Designing a minibinder against the molybdopterin synthase sulfur carrier subunit

The binder covers a patch of strands and loops on the molybdopterin synthase sulfur carrier subunit from the Terrabacteria group, where hydrophobic side chains lie among charged ones. It has 82 residues and meets this surface with two helices.

Target sequence: MGVAGTAVTVRLPGSLREIVGGTGKIEARGETLGDVIANIEARFPGFAGRVLDEKGALRTYVTVFIGEKDARAIGGTAARIPEGAEVMLVPAMAGGQAG

Starting binder: SKKDEVEQKLFDNALREVQRGKRRRHRRQGGKALSEEETLRIIKYYHRRYLRRIRKFRRLARAAGGGDDEEAMAAIYEEVNQ

Predicted structure:
Amino acid sequence: MGVAGTAVTVRLPGSLREIVGGTGKIEARGETLGDVIANIEARFPGFAGRVLDEKGALRTYVTVFIGEKDARAIGGTAARIPEGAEVMLVPAMAGGQAG
Amino acid sequence: SKKDEVEQKLFDNALREVQRGKRRRHRRQGGKALSEEETLRIIKYYHRRYLRRIRKFRRLARAAGGGDDEEAMAAIYEEVNQ
């Protein structure tokens, strides 16, 4: 059921928490992942730039899970947010290279 | 609440496990950079473990009658991390 009044919980890695006031999770709203990101950006300027590239696509070094699913596999920013799902952002930087 | 604090701890632990797993794989490959596929595989592995732990934690916390009993939440945390 796609009722637009349901909050979604977004869990954040430590590198993003300063942008949102130090919290590790945020309540947000949206029908798609893109809507959720925009909802957070409106409250915390700078958030979208850390998650999306200049074209508005998810940055390659951020993995986003919507529940159990990798958001890229189900539409990226167009991926729908099911009622009751949690969204989790995980740093996905390829390992093996010095920072 | 104490429940919220423990859930945050479980997520933070999963993030640390991802980084440790990436470092271990990098060493085992003789310093060779991990591919995007290898990196995603590691992330998915620890994400599934996190989901099992957080679901078990929530179930036990609900059965214990709430999220503000510090001693109960700590005991449940230890249980789900075994």

All structures and binding effects here come from computation, not experiment. Each variant is made from the incumbent, the best design so far, and compared with it. Substitutions are always in the binder.

Is phenylalanine 11 to histidine bad news for binding? Yes, it is predicted to be very bad news. In the first helix, Phe11 rests against the target's Arg11, Leu12 and Met88. With histidine, no reliable binding arrangement emerges, suggesting that a smaller, more polar ring cannot replace this packing.

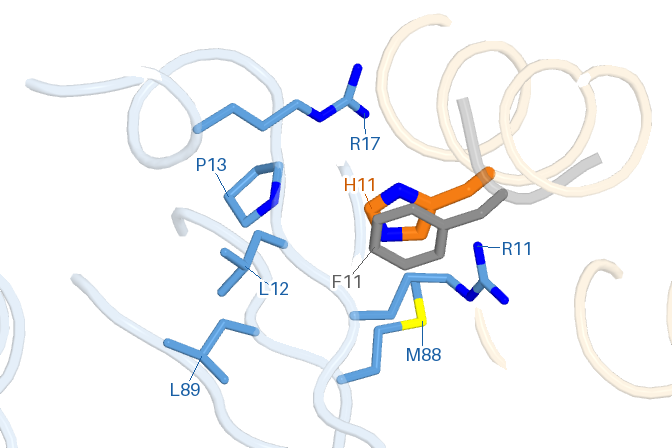
Phenylalanine 11 to histidine, with the old side chain gray, the new one orange, and target residues including Arg11, Leu12 and Met88 blue. Dashes in these pictures mark polar contacts in a single prediction; the text follows the consensus of the predictions, so the two can differ.

Do glycine 31 to glutamine and histidine 47 to glycine favour or disfavour binding? They strongly disfavour predicted binding. Loop residue Gly31 has no stable target contact, but His47, in the second helix, touches target Phe65, Glu68 and Met88 and hydrogen-bonds to the Gly67 backbone. Losing that side chain is the likelier cause, although the variant cannot be placed confidently on the target.

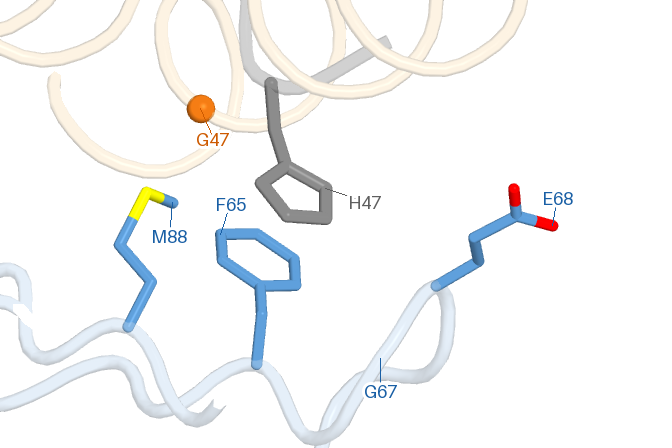
Histidine 47 to glycine, with target Phe65, Gly67, Glu68 and Met88.

How should lysine 22 to leucine rank against the incumbent? Above it in predicted binding, so it is carried forward. Lys22, in the first helix, only grazes the target's Ala92, Met93 and Ala94, whereas leucine settles against Ala92, plausibly suiting this nonpolar loop better. Binder Val18 also gains contact with target Val90, and binder Gln19 hydrogen-bonds to the target's Pro91 backbone.

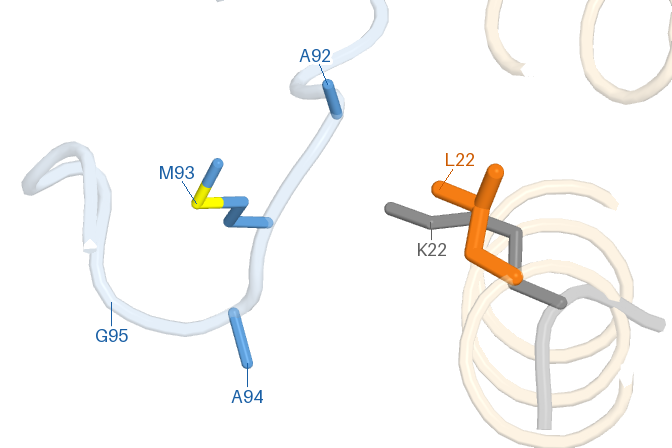
Lysine 22 to leucine, beside target Ala92, Met93 and Ala94.

Would you expect glutamine 8 to threonine with isoleucine 43 to threonine to help engagement? Yes, the pair should help, and both are kept. Position 8 gives up packing against target Gly24, while Thr43, in the second helix, retains isoleucine's contacts with target Thr63, Phe65, Val90 and Ala92. Binder Phe11 now also reaches target Val90. Neither substitution can be credited alone.

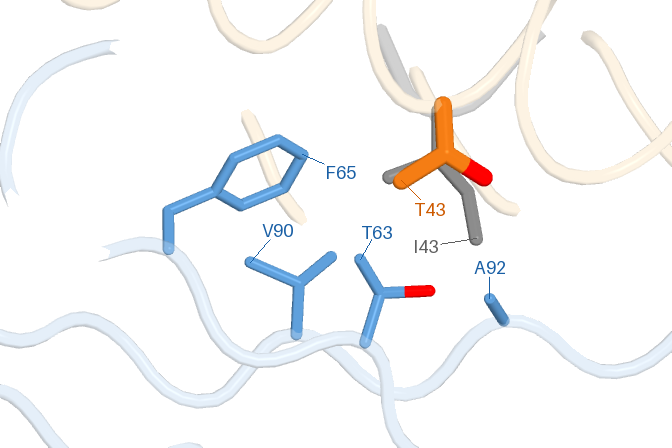
Isoleucine 43 to threonine, with target Thr63, Phe65, Val90 and Ala92.

Where does a variant with lysine 9 to methionine, alanine 14 to leucine and leucine 15 to valine land? Above the incumbent in the predictions, and it takes over. Along the first helix, position 9 still has no stable partner, Leu14 brushes target Val90, and Val15 keeps target Pro13 while trading Val90 for Pro91. A better combined hydrophobic fit may explain the gain.

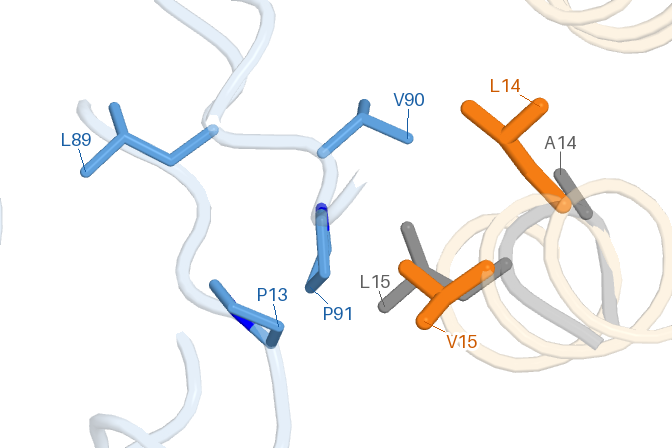
Leucine 15 to valine and alanine 14 to leucine, near target Pro13, Val90 and Pro91.

Are glutamate 7 to leucine, glutamate 36 to aspartate and leucine 40 to tyrosine bad news? Yes, predicted binding falls sharply. Position 36 still skims target Thr60 and position 40 still meets target Asp70, but Leu7 cannot make glutamate's salt bridge to target Arg11. That lost charge pair is the clearest suspect.

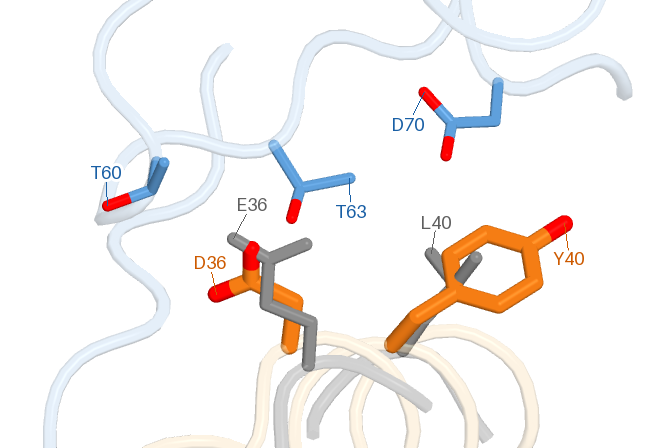
Leucine 40 to tyrosine and glutamate 36 to aspartate, with target Thr60, Thr63 and Asp70.

Do phenylalanine 11 to tyrosine, aspartate 12 to proline and histidine 47 to phenylalanine favour binding? No, they heavily disfavour it in the model. Tyr11 adds a hydrogen bond to the target's Leu89 backbone, but position 12 loses its salt bridge to target Arg17, and position 47 its bond to target Gly67. Proline may also distort the first helix.

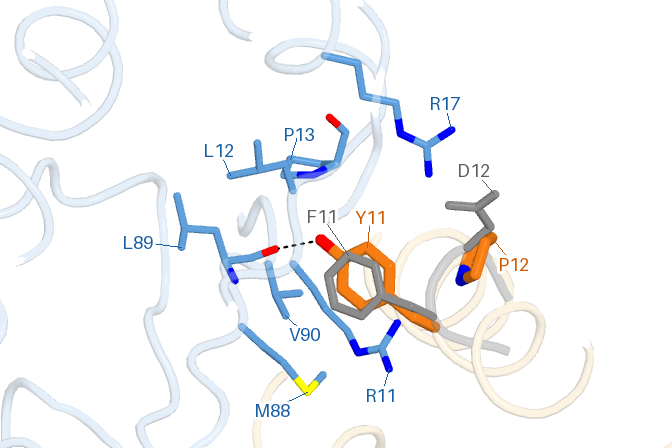
Phenylalanine 11 to tyrosine and aspartate 12 to proline, near target Arg11, Arg17 and Leu89.

How should aspartate 12 to tryptophan, histidine 26 to phenylalanine and histidine 47 to leucine rank together? Below the incumbent in computed binding. Trp12 spreads across target Pro13, Gly14, Arg17 and Gly24 but forfeits the salt bridge. Position 26 shifts from target Ala94 to Gly95, and Leu47 loses target Gly67 and Glu68. Broader packing apparently fails to repay the lost polar interactions.

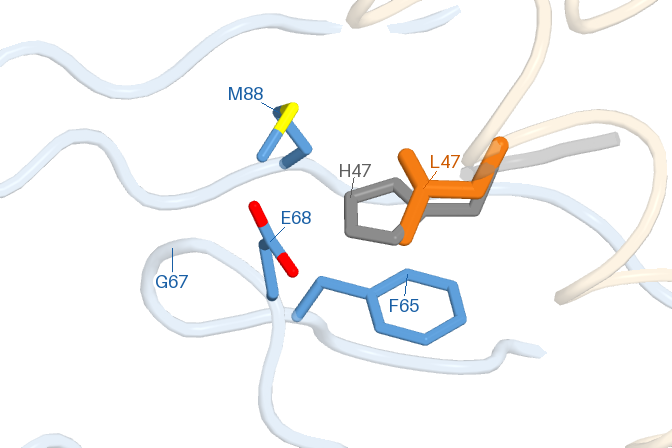
Histidine 47 to leucine, with target Phe65, Gly67, Glu68 and Met88.

Would you expect aspartate 4 to alanine to help? No, predicted engagement seems unaffected, and the incumbent stays. Alanine removes a salt bridge between the start of the first helix and target Lys25, so that pairing appears dispensable.

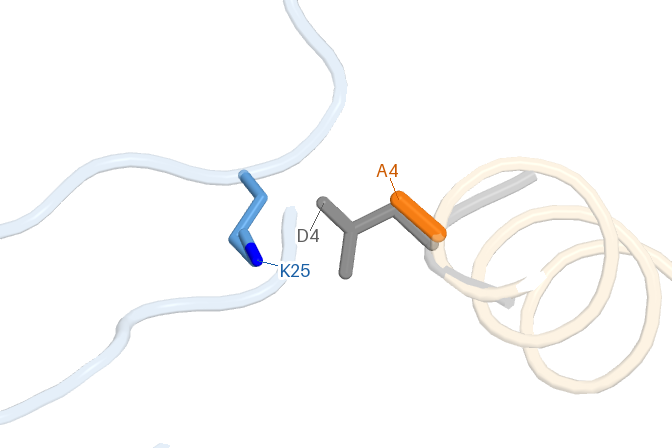
Aspartate 4 to alanine, beside target Lys25.

Where does aspartate 4 to glutamate with leucine 14 to isoleucine land? Below the incumbent in predicted binding. Glu4 preserves the bridge to target Lys25, but Ile14 loses leucine's light touch on target Val90, and binder His26 leaves target Ala94. These small packing losses may be responsible.

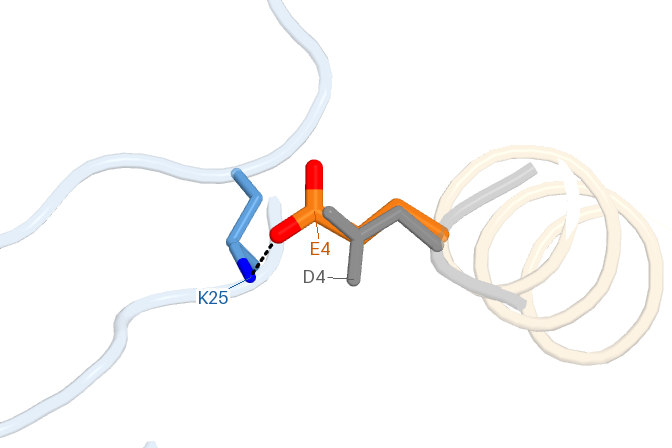
Aspartate 4 to glutamate, beside target Lys25.

Is threonine 39 to valine bad news? No, the prediction is neither good nor bad, so threonine stays. Both side chains sit against target Ala92 from the second helix, and their similar shapes suggest that the hydroxyl matters little.

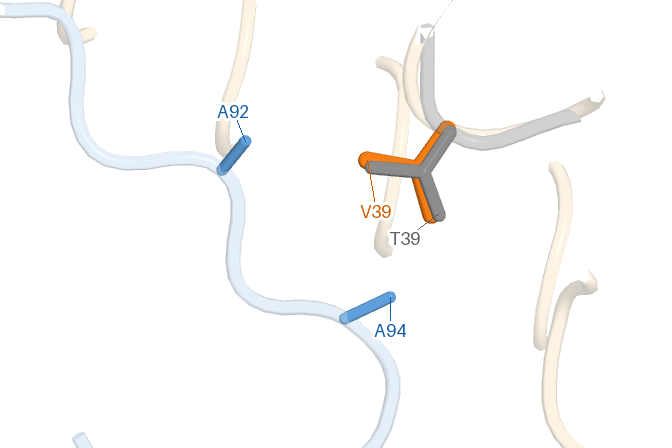
Threonine 39 to valine, with target Ala92 and Ala94.

Does aspartate 4 to glutamate with arginine 55 to phenylalanine favour or disfavour binding? It is predicted to do neither and is not adopted. Glu4 now only grazes target Lys25, and Phe55, in the second helix, gives up arginine's salt bridge to target Glu68. Neither charge pair seems essential.

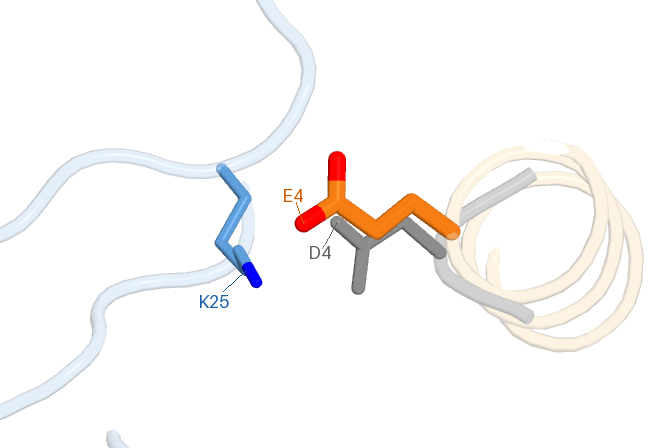
Aspartate 4 to glutamate in this variant, with target Lys25.

How should tyrosine 50 to arginine rank? Far below the incumbent in modelled binding. Tyr50, in the second helix, lies against target Met88, while arginine finds no lasting partner. This lone substitution suggests that aromatic packing on methionine matters, though a positive charge near target Arg11 could also hurt.

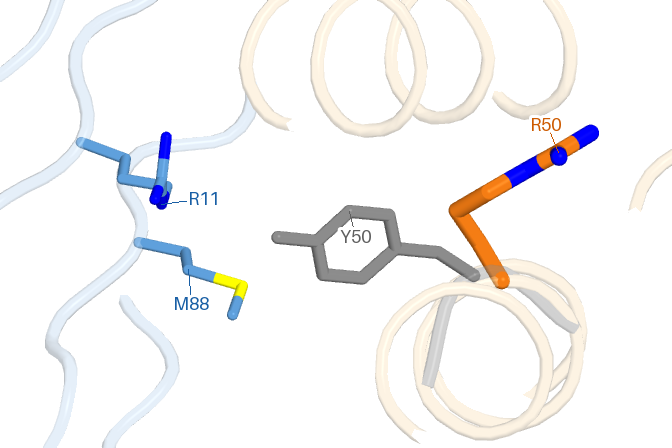
Tyrosine 50 to arginine, with target Arg11 and Met88.

Would you expect aspartate 12 to tyrosine with arginine 58 to tyrosine to help? No, they are expected to hinder engagement. Tyr12 touches target Pro13 and hydrogen-bonds to the target's Leu12 backbone, while Tyr58, in the second helix, makes no stable contact. Losing their salt bridges to target Arg17 and Glu86, respectively, probably outweighs the gains.

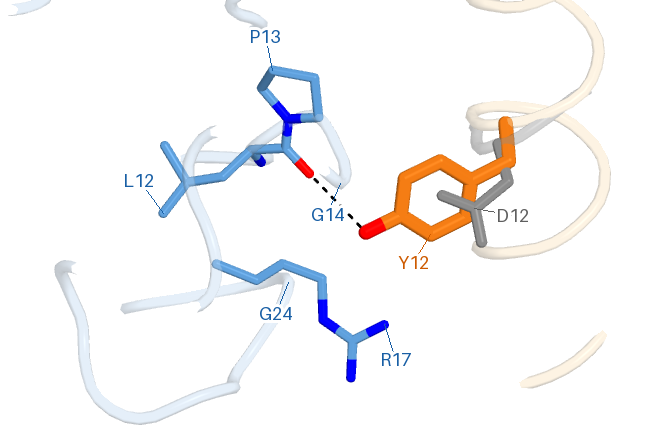
Aspartate 12 to tyrosine, near target Leu12, Pro13 and Arg17.

Where does phenylalanine 11 to leucine with histidine 47 to lysine land? Far below the incumbent, by prediction. Leu11 keeps most of phenylalanine's partners but exchanges target Val90 for Pro13. Lys47 retains the bond to target Gly67 yet loses Glu68. Keeping that bond is apparently not enough when both rings are gone.

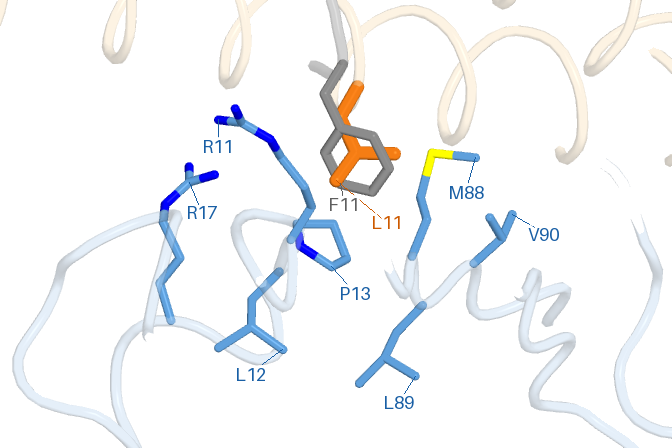
Phenylalanine 11 to leucine, with target Arg11, Pro13, Met88 and Val90.

Are phenylalanine 11 to leucine, arginine 23 to tyrosine and arginine 48 to glutamine bad news? Yes, computed binding is far worse. Position 23 loses a faint contact with target Ala94, and position 48 gains one with target Glu68. Binder Leu11 and Val18 both miss target Val90. With binder His47 intact, suspicion falls on the missing ring at position 11.

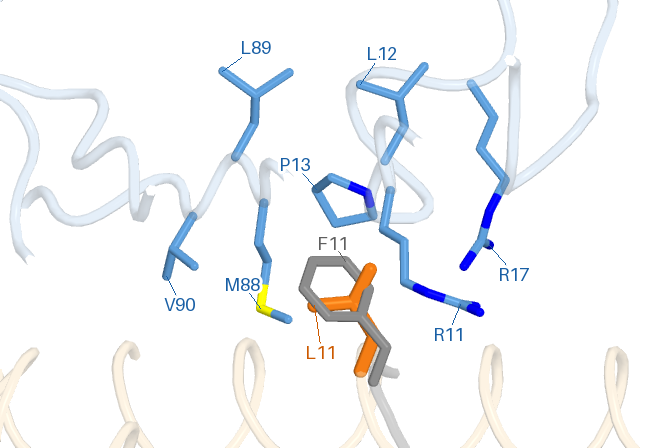
Phenylalanine 11 to leucine in this variant, near target Leu12, Met88 and Val90.

Do leucine 40 to tyrosine and histidine 47 to valine favour binding? No, they strongly disfavour predicted binding. Tyr40 keeps target Asp70 and adds Thr63 and a hydrogen bond to Arg72, but Val47 loses target Gly67 and Glu68. Histidine's removal is the likelier cause, although both variants containing Tyr40 fare badly.

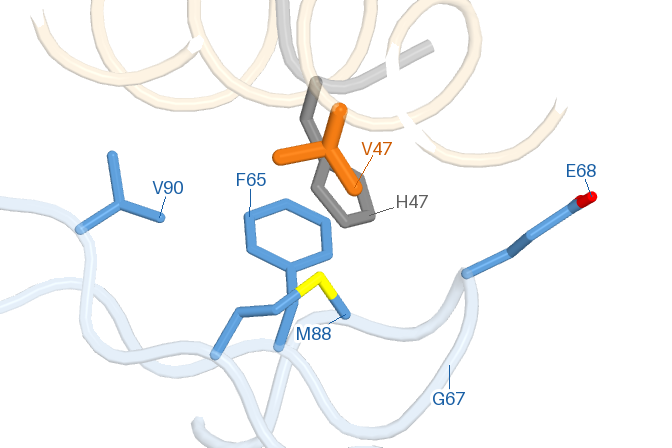
Histidine 47 to valine, with target Phe65, Gly67, Glu68 and Met88.

The best design overall combines glutamine 8 to threonine, lysine 9 to methionine, alanine 14 to leucine, leucine 15 to valine, lysine 22 to leucine and isoleucine 43 to threonine. It is predicted to bind far better than the start, with a confidently modelled interface.

Final binder: SKKDEVETMLFDNLVREVQRGLRRRHRRQGGKALSEEETLRITKYYHRRYLRRIRKFRRLARAAGGGDDEEAMAAIYEEVNQ

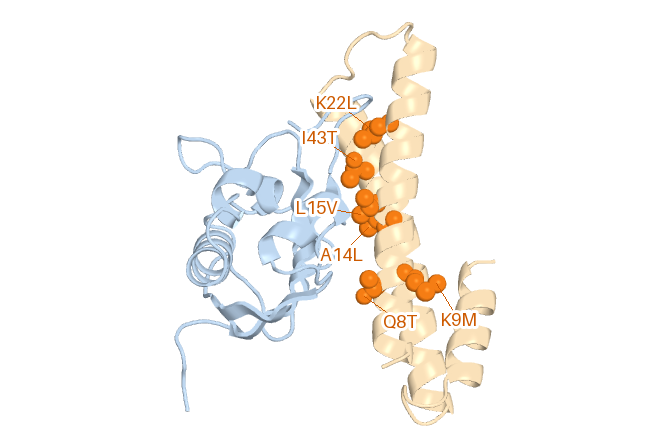
The final complex, with the target pale blue, the binder pale orange and side chains that differ from the start as orange spheres.

The predictions favour a binder that surrounds the target's Met88 with rings: phenylalanine at 11, tyrosine at 50 and histidine at 47, which combines packing with a backbone hydrogen bond. Every variant replacing one of them ranks lower, although His47 is never changed alone. Along the target's Val90 to Ala94 stretch, they favour nonpolar side chains, most clearly leucine at 22. Binder Leu14, Val15 and Thr43 are supported only as parts of combinations.

Around this core, the predictions favour keeping acidic residues at 7 and 12, opposite target Arg11 and Arg17, and perhaps arginine at 58, opposite target Glu86, though this evidence also comes from combined substitutions. Binder positions 4, 39 and 55 appear more tolerant. The changes to avoid are shrinking or charging the core rings and trading the arginine-facing salt bridges for bulk, since added contacts alone do not ensure better predicted binding.